# Tuning a nanobody against a FeoA-like domain

A phenylalanine on a β-strand sits at the heart of this site, with an arginine next to it and helical residues close by. The target is a ferrous iron transporter FeoA-like domain-containing protein from Gammaproteobacteria. The structures here are computed, so read every effect on binding as a prediction, not a measurement.

Target sequence: MRLAQCQNGQIAQITHLDGDVNMKMRLVNLGFHTNSVVELIMSRGNNLVVTVDGSRFALDKDIAELISVERLA

Starting nanobody: EVQLLESGGGEVQPGGSLRLSCAASGFTFSKSPMSWYRQAPGKQREWVSTILSNGFTMIAESVKGRFTISRDNAKNTLYLQMSSLRAEDTAVYYCAKMRKPFGILDLDSAEYWGQGTLVTVKP

Numbering runs sequentially along each chain, without an antibody scheme, and all mutations are in the binder. At the start, its CDR3 lies along the target strand, with Gly103, Leu105 and Leu107 making backbone hydrogen bonds to target Asp60, Ala58 and Arg56. CDR2 covers target Met42, Arg44, Asn47 and Val49. Each mutant is built from and compared with the incumbent, the best design so far.

## 1. Ile104→Ser

Ile104→Ser is computed to be strongly unfavorable. This CDR3 isoleucine nestles between target helix residues Arg26, Leu27, Leu30 and Ile63 and strand residues Phe57 and Leu59. The mutant has no reliable pose, but a small polar serine would probably leave that largely greasy pocket unfilled.

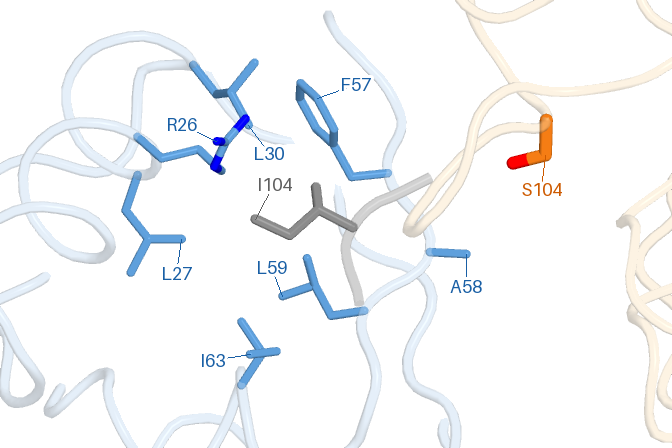
Ile104→Ser laid onto the incumbent's pose, with the old side chain gray, the new one orange and target Arg26, Leu27, Leu30, Phe57, Leu59 and Ile63 blue. In every panel, a dashed line is a polar contact in that particular model; the text counts only contacts that most of the models share.

## 2. Phe102→Trp

The calculation heavily disfavors Phe102→Trp. In CDR3, Phe102 rests against target helix residues Met23 and Arg26. The larger indole may not fit there, though the mutant's placement is too uncertain to show a clash.

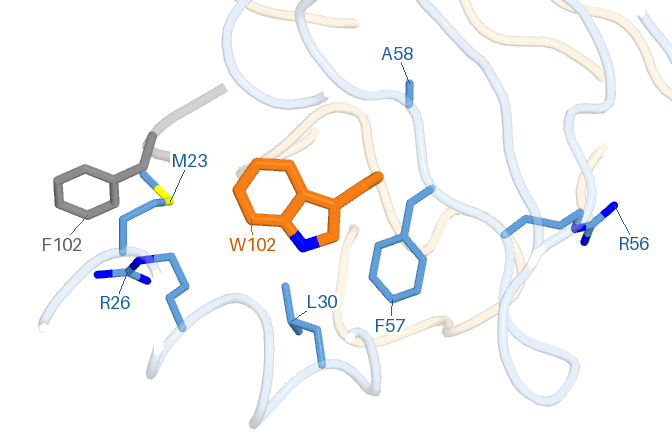
Phe102→Trp overlaid on the incumbent's pose, near target Met23, Arg26 and Leu30.

## 3. Phe56→Ile/Phe102→Pro

Together, Phe56→Ile/Phe102→Pro are predicted to destabilize the complex. Two rings go at once: one from CDR2, against target Met42, Arg44 and Asn47, and one from beside the target helix. Either loss could be responsible, and no dependable pose emerges.

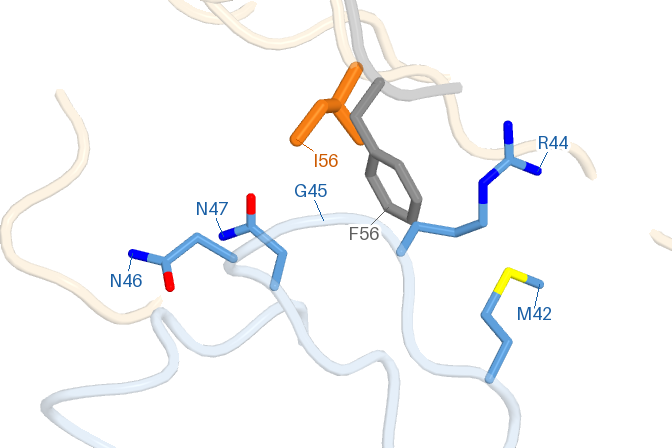
Phe56→Ile beside target Met42, Arg44 and Asn47.

## 4. Phe102→Trp/Gly103→Val

Phe102→Trp/Gly103→Val is disfavored by the calculation, leaving the starting design as incumbent. Valine might crowd the spot where Gly103 bonds to the backbone of target Asp60. However, the mutant's geometry is uncertain, and tryptophan already fares badly alone, so valine cannot be singled out.

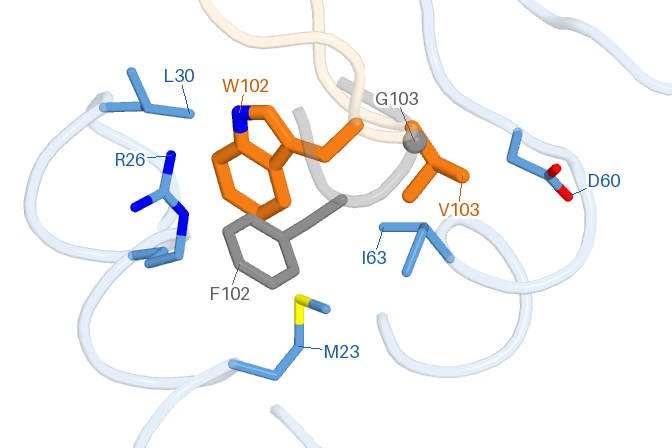
Phe102→Trp/Gly103→Val with target Met23, Arg26, Asp60 and Ile63.

## 5. Pro101→Arg

Pro101→Arg is computed to be favorable and is carried forward. Neither residue makes a lasting target contact from this CDR3 position. Meanwhile, binder Lys100 loses a hydrogen bond to target Asn47, and Phe102 slips off target Met23. These contacts do not explain the gain; perhaps removing proline relaxes the loop.

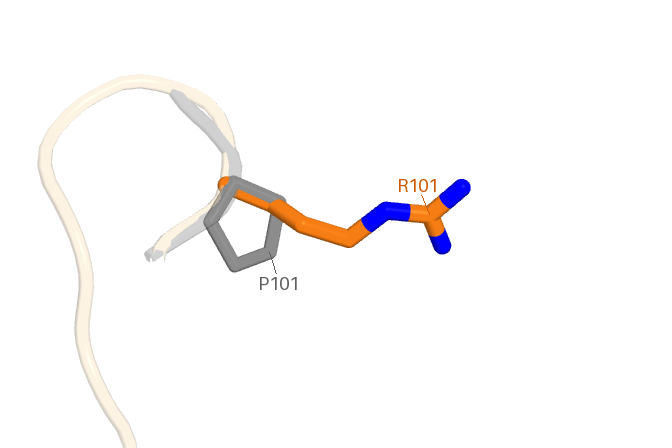
Pro101→Arg, with no target residue near enough to draw.

## 6. Ile59→Tyr/Leu107→Pro

A large destabilization is predicted for Ile59→Tyr/Leu107→Pro. Ile59 in CDR2 has no persistent target contact, whereas Leu107 touches target Arg56 and Phe57 and pairs with the Arg56 backbone. Proline lacks an amide hydrogen and suits strands poorly, making it the likelier culprit, although there is no trustworthy pose to check.

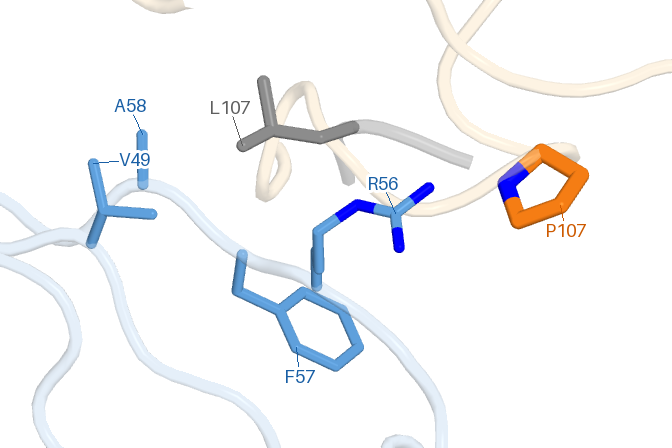
Leu107→Pro superimposed on the incumbent's pose, by target Val49, Arg56, Phe57 and Ala58.

## 7. Asp108→Trp

Asp108→Trp is strongly disfavored by the calculation. The CDR3 aspartate holds target Arg56 through a salt bridge, packing and a hydrogen bond to its backbone. The mutant cannot be placed with confidence, but tryptophan has no negative charge to offer the arginine, which plausibly accounts for the loss.

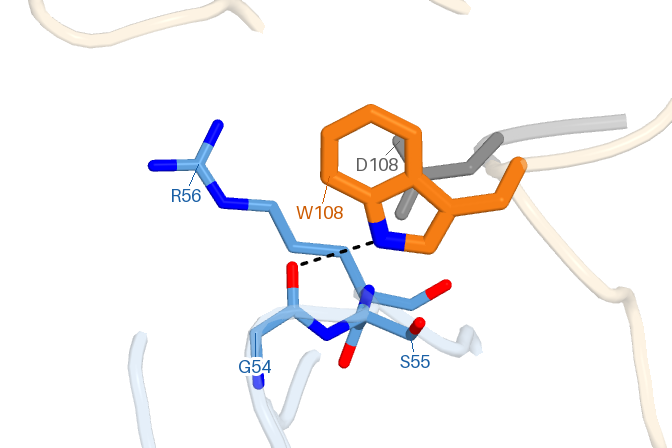
Asp108→Trp next to target Gly54, Ser55 and Arg56.

## 8. Phe56→Glu/Gly103→Tyr

The pair Phe56→Glu/Gly103→Tyr is computed to be very unfavorable. It removes the ring lying against target Arg44 and Asn47 and adds bulk at the backbone bond to target Asp60. Both could hurt, and the binding geometry is left unresolved.

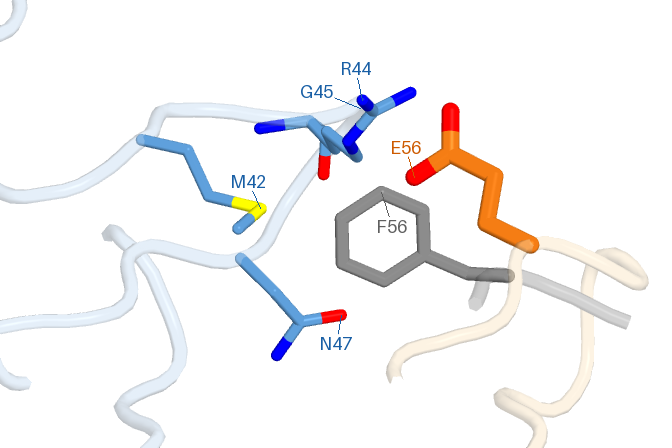
Phe56→Glu among target Met42, Arg44, Gly45 and Asn47.

## 9. Leu105→Ile

Leu105→Ile is predicted to stabilize the complex and joins the incumbent. Both isomers touch target Ala58 and hydrogen-bond to its backbone, so the contacts do not distinguish them. One reasonable inference is that β-branched isoleucine better supports the extended backbone needed for strand pairing.

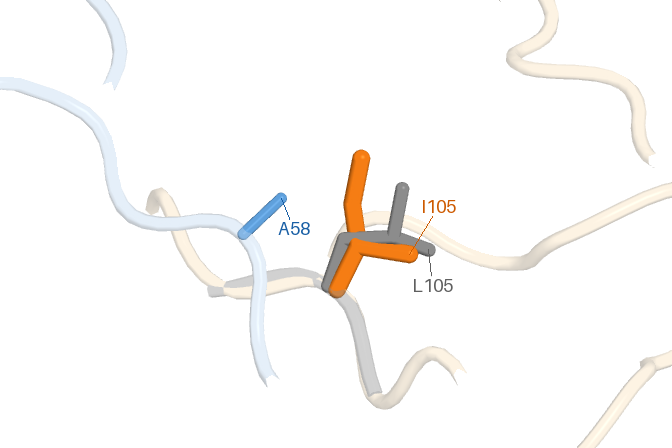
Leu105→Ile opposite target Ala58.

## 10. Met58→Ala/Phe102→Met

The calculation strongly favors Met58→Ala/Phe102→Met, and both mutations are kept. In CDR2, binder Met58 lies against target Val49 and Ala58; its alanine replacement touches target Met42 instead. Met102 retains target Met23 and Arg26 and adds Asn22. Binder Phe56 also gains target Val49, and Ile104 regains target Phe57.

A flexible methionine may follow the helix better than a rigid ring, while alanine may give Phe56 room to settle. Neither mutation is tested alone, so the credit cannot be divided.

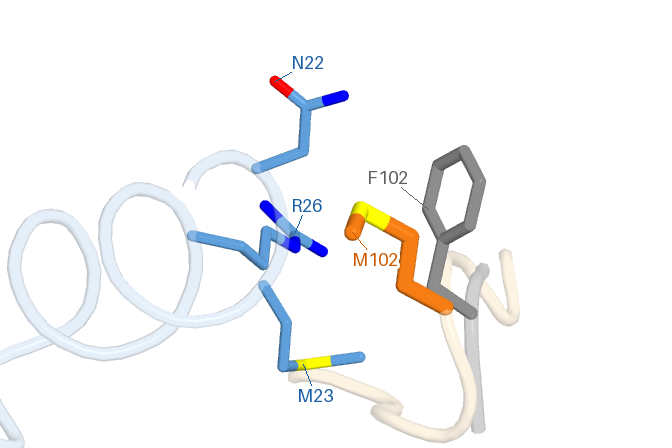
Phe102→Met against target Asn22, Met23 and Arg26.

## 11. Ile59→Tyr/Ile105→Val

Ile59→Tyr/Ile105→Val is computed to be favorable, giving a new incumbent. Tyr59 gives up a glancing contact with target Met42. Val105 keeps the backbone bond to target Ala58 but no longer packs against it. Binder Thr57 gains hydrogen bonds to target Arg44, so the benefit may be indirect, and it could stem from either mutation.

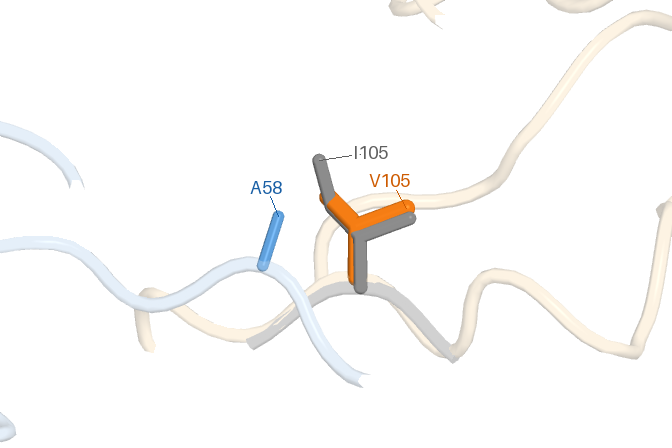
Ile105→Val across from target Ala58.

## 12. Gly103→Arg/Ile104→Thr

Gly103→Arg/Ile104→Thr is predicted to destabilize the complex severely. Ile104 sits among target Leu30, Phe57, Leu59 and Ile63, where a smaller, polar threonine is probably as out of place as serine. Arginine could also disturb the neighboring backbone bond to target Asp60. No credible pose is available to settle the question.

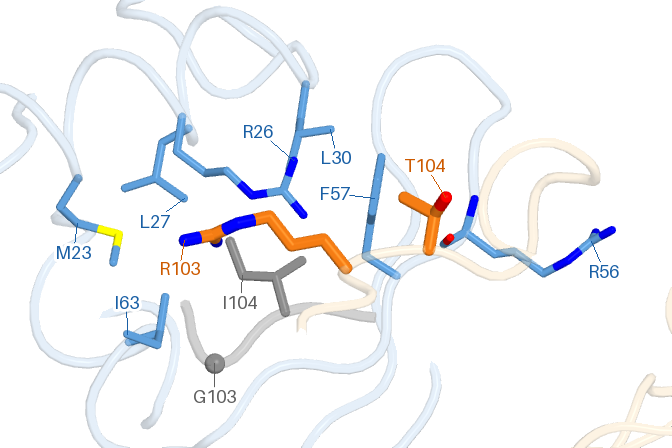
Gly103→Arg/Ile104→Thr laid onto the incumbent's pose, with target Arg26, Leu27, Leu30, Phe57 and Ile63.

## 13. Lys100→Asn

The computed effect of Lys100→Asn is unfavorable. Lysine forms a salt bridge from CDR3 to target Asp60, while the shorter, neutral asparagine finds no steady partner. Binder Met102 also loses target Asn22. Binder Leu52 picks up target Ala58, and Arg101 no longer sits close to the like-charged target Arg26, but these apparently fail to compensate.

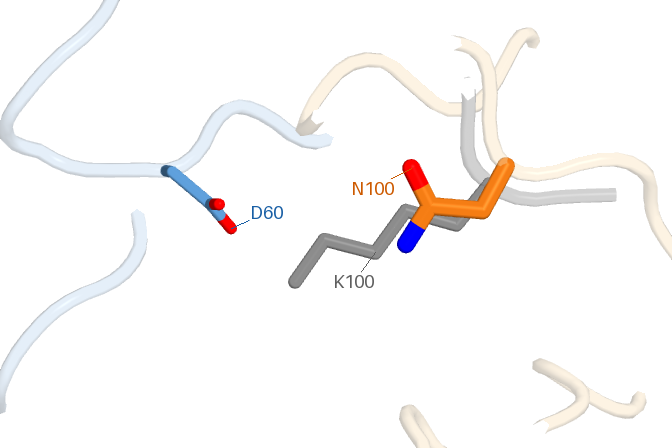
Lys100→Asn near target Asp60.

## 14. Val105→Leu

Val105→Leu is disfavored by the calculation. Leucine keeps the backbone bond and restores packing against target Ala58. Binder Arg101 gains a backbone hydrogen bond to target Arg26, while Ile104 trades target Phe57 for Leu27. Added contacts evidently need not help. Leucine now trails both isoleucine and valine in single-mutation comparisons, which supports a preference for β-branching.

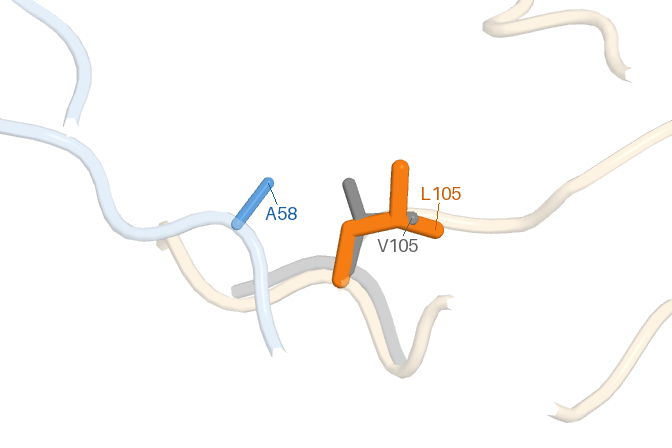
Val105→Leu facing target Ala58.

## 15. Ala58→Leu/Gly103→Lys

Ala58→Leu/Gly103→Lys is computed to be highly unfavorable. Lys103 preserves the backbone bond to target Asp60, touches Ile63 and adds a salt bridge to target Asp62. In CDR2, Leu58 takes over target Val49 from Phe56, and Thr57 loses its hydrogen bonds to target Arg44. This suggests that bulk at binder position 58 unsettles CDR2, though a cost from lysine cannot be excluded.

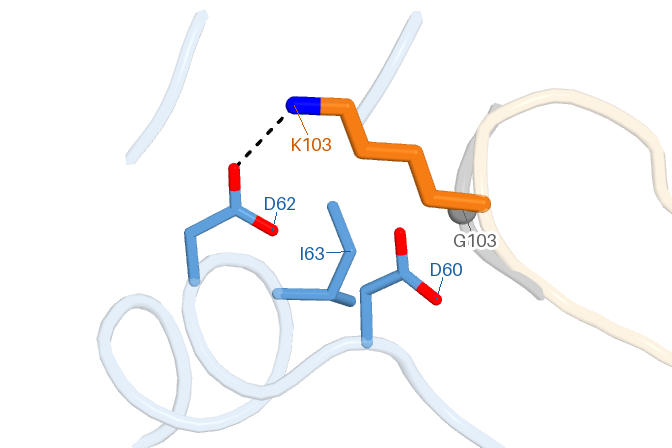
Gly103→Lys alongside target Asp60, Asp62 and Ile63.

## 16. Phe56→Arg/Thr57→Glu

With Phe56→Arg/Thr57→Glu, the complex is predicted to be much less stable. Phe56 spans target Met42, Arg44, Asn47 and Val49, of which arginine keeps only Asn47. Glu57 could in principle pair with target Arg44, yet it merely grazes that residue and Met42, and threonine's hydrogen bonds disappear. Both losses probably contribute.

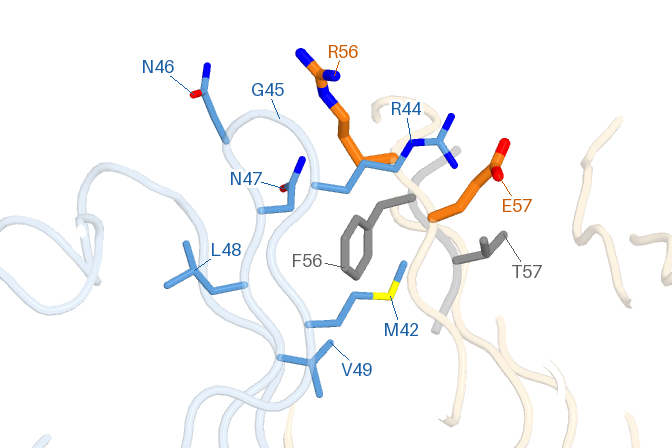
Phe56→Arg/Thr57→Glu over target Met42, Arg44, Asn47 and Val49.

## 17. Leu107→Gly

The calculation sharply disfavors Leu107→Gly. Glycine still pairs with the backbone of target Arg56, but leucine's packing across target Val49, Arg56, Phe57 and Ala58 is gone. Binder Thr57 lets go of target Arg44, and Asp108 swaps its hydrogen bond to the target Arg56 backbone for one to Ser55. Backbone pairing alone appears insufficient here.

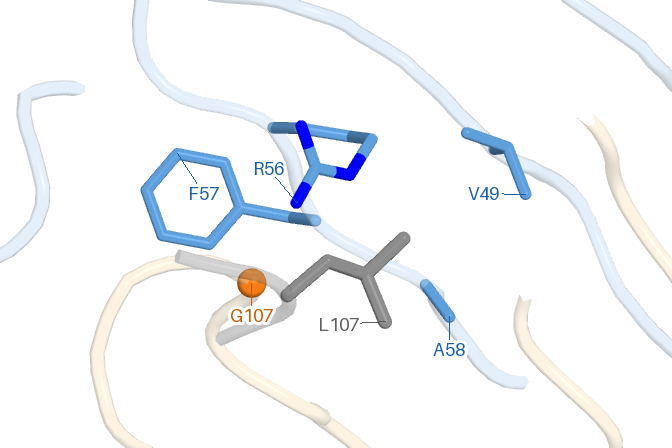
Leu107→Gly with target Val49, Arg56, Phe57 and Ala58.

## 18. Phe56→His

Phe56→His is predicted to destabilize the complex greatly. Histidine hydrogen-bonds to target Asn47, but binder Asn54 loses its own bond to that residue, and the packing over target Met42, Arg44 and Val49 vanishes. This single mutation suggests that the patch needs a broad nonpolar face, which a smaller polar ring cannot supply.

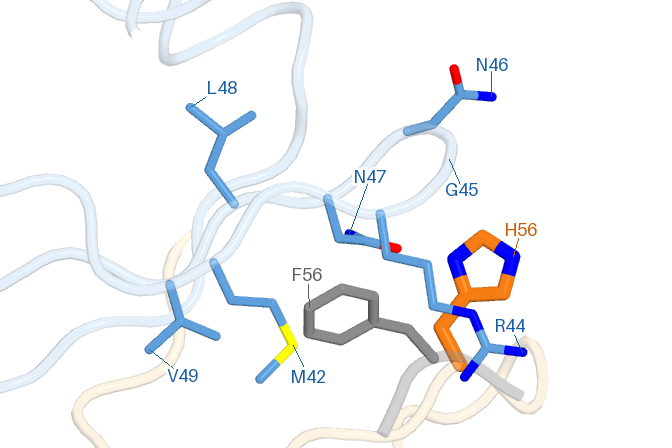
Phe56→His beside target Met42, Arg44, Asn47 and Val49.

## The overall best design

Mutant 11 is the best design, carrying Met58→Ala/Ile59→Tyr/Pro101→Arg/Phe102→Met/Leu105→Val. It is computed to be far more favorable than the start, and its interface is modeled with confidence.

Final sequence: EVQLLESGGGEVQPGGSLRLSCAASGFTFSKSPMSWYRQAPGKQREWVSTILSNGFTAYAESVKGRFTISRDNAKNTLYLQMSSLRAEDTAVYYCAKMRKRMGIVDLDSAEYWGQGTLVTVKP

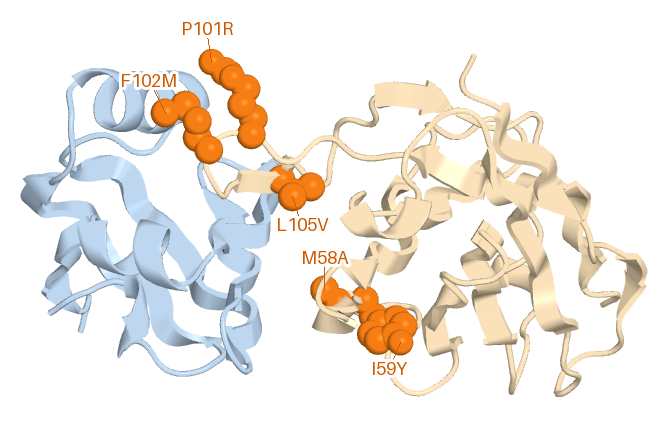
The whole final complex, with the target pale blue, the binder pale orange and side chains that differ from the start as orange spheres.

## What this target wants from a binder

The predictions favor a CDR3 that pairs with the target strand through binder positions 103, 105 and 107, with β-branched valine or isoleucine at 105. Hydrophobic side chains anchor it: Ile104 among target Leu30, Phe57, Leu59 and Ile63, and Leu107 over target Val49 and the strand. Complementary charges flank this segment, with Lys100 meeting target Asp60 and Asp108 meeting target Arg56.

In CDR2, the calculation prefers Phe56 across the target's Met42 and Val49 patch, with Thr57 hydrogen-bonding to target Arg44. A small alanine at binder position 58 and a flexible methionine at 102 are favored as a pair. Arginine is preferred to proline at 101, for reasons the contacts leave open.

The predictions argue against small or polar residues at 104, glycine at 107, polar replacements at 56, tryptophan at 102, and removing either salt bridge. Proline at 107 and replacements for Gly103 also look risky, although they appear only alongside other mutations.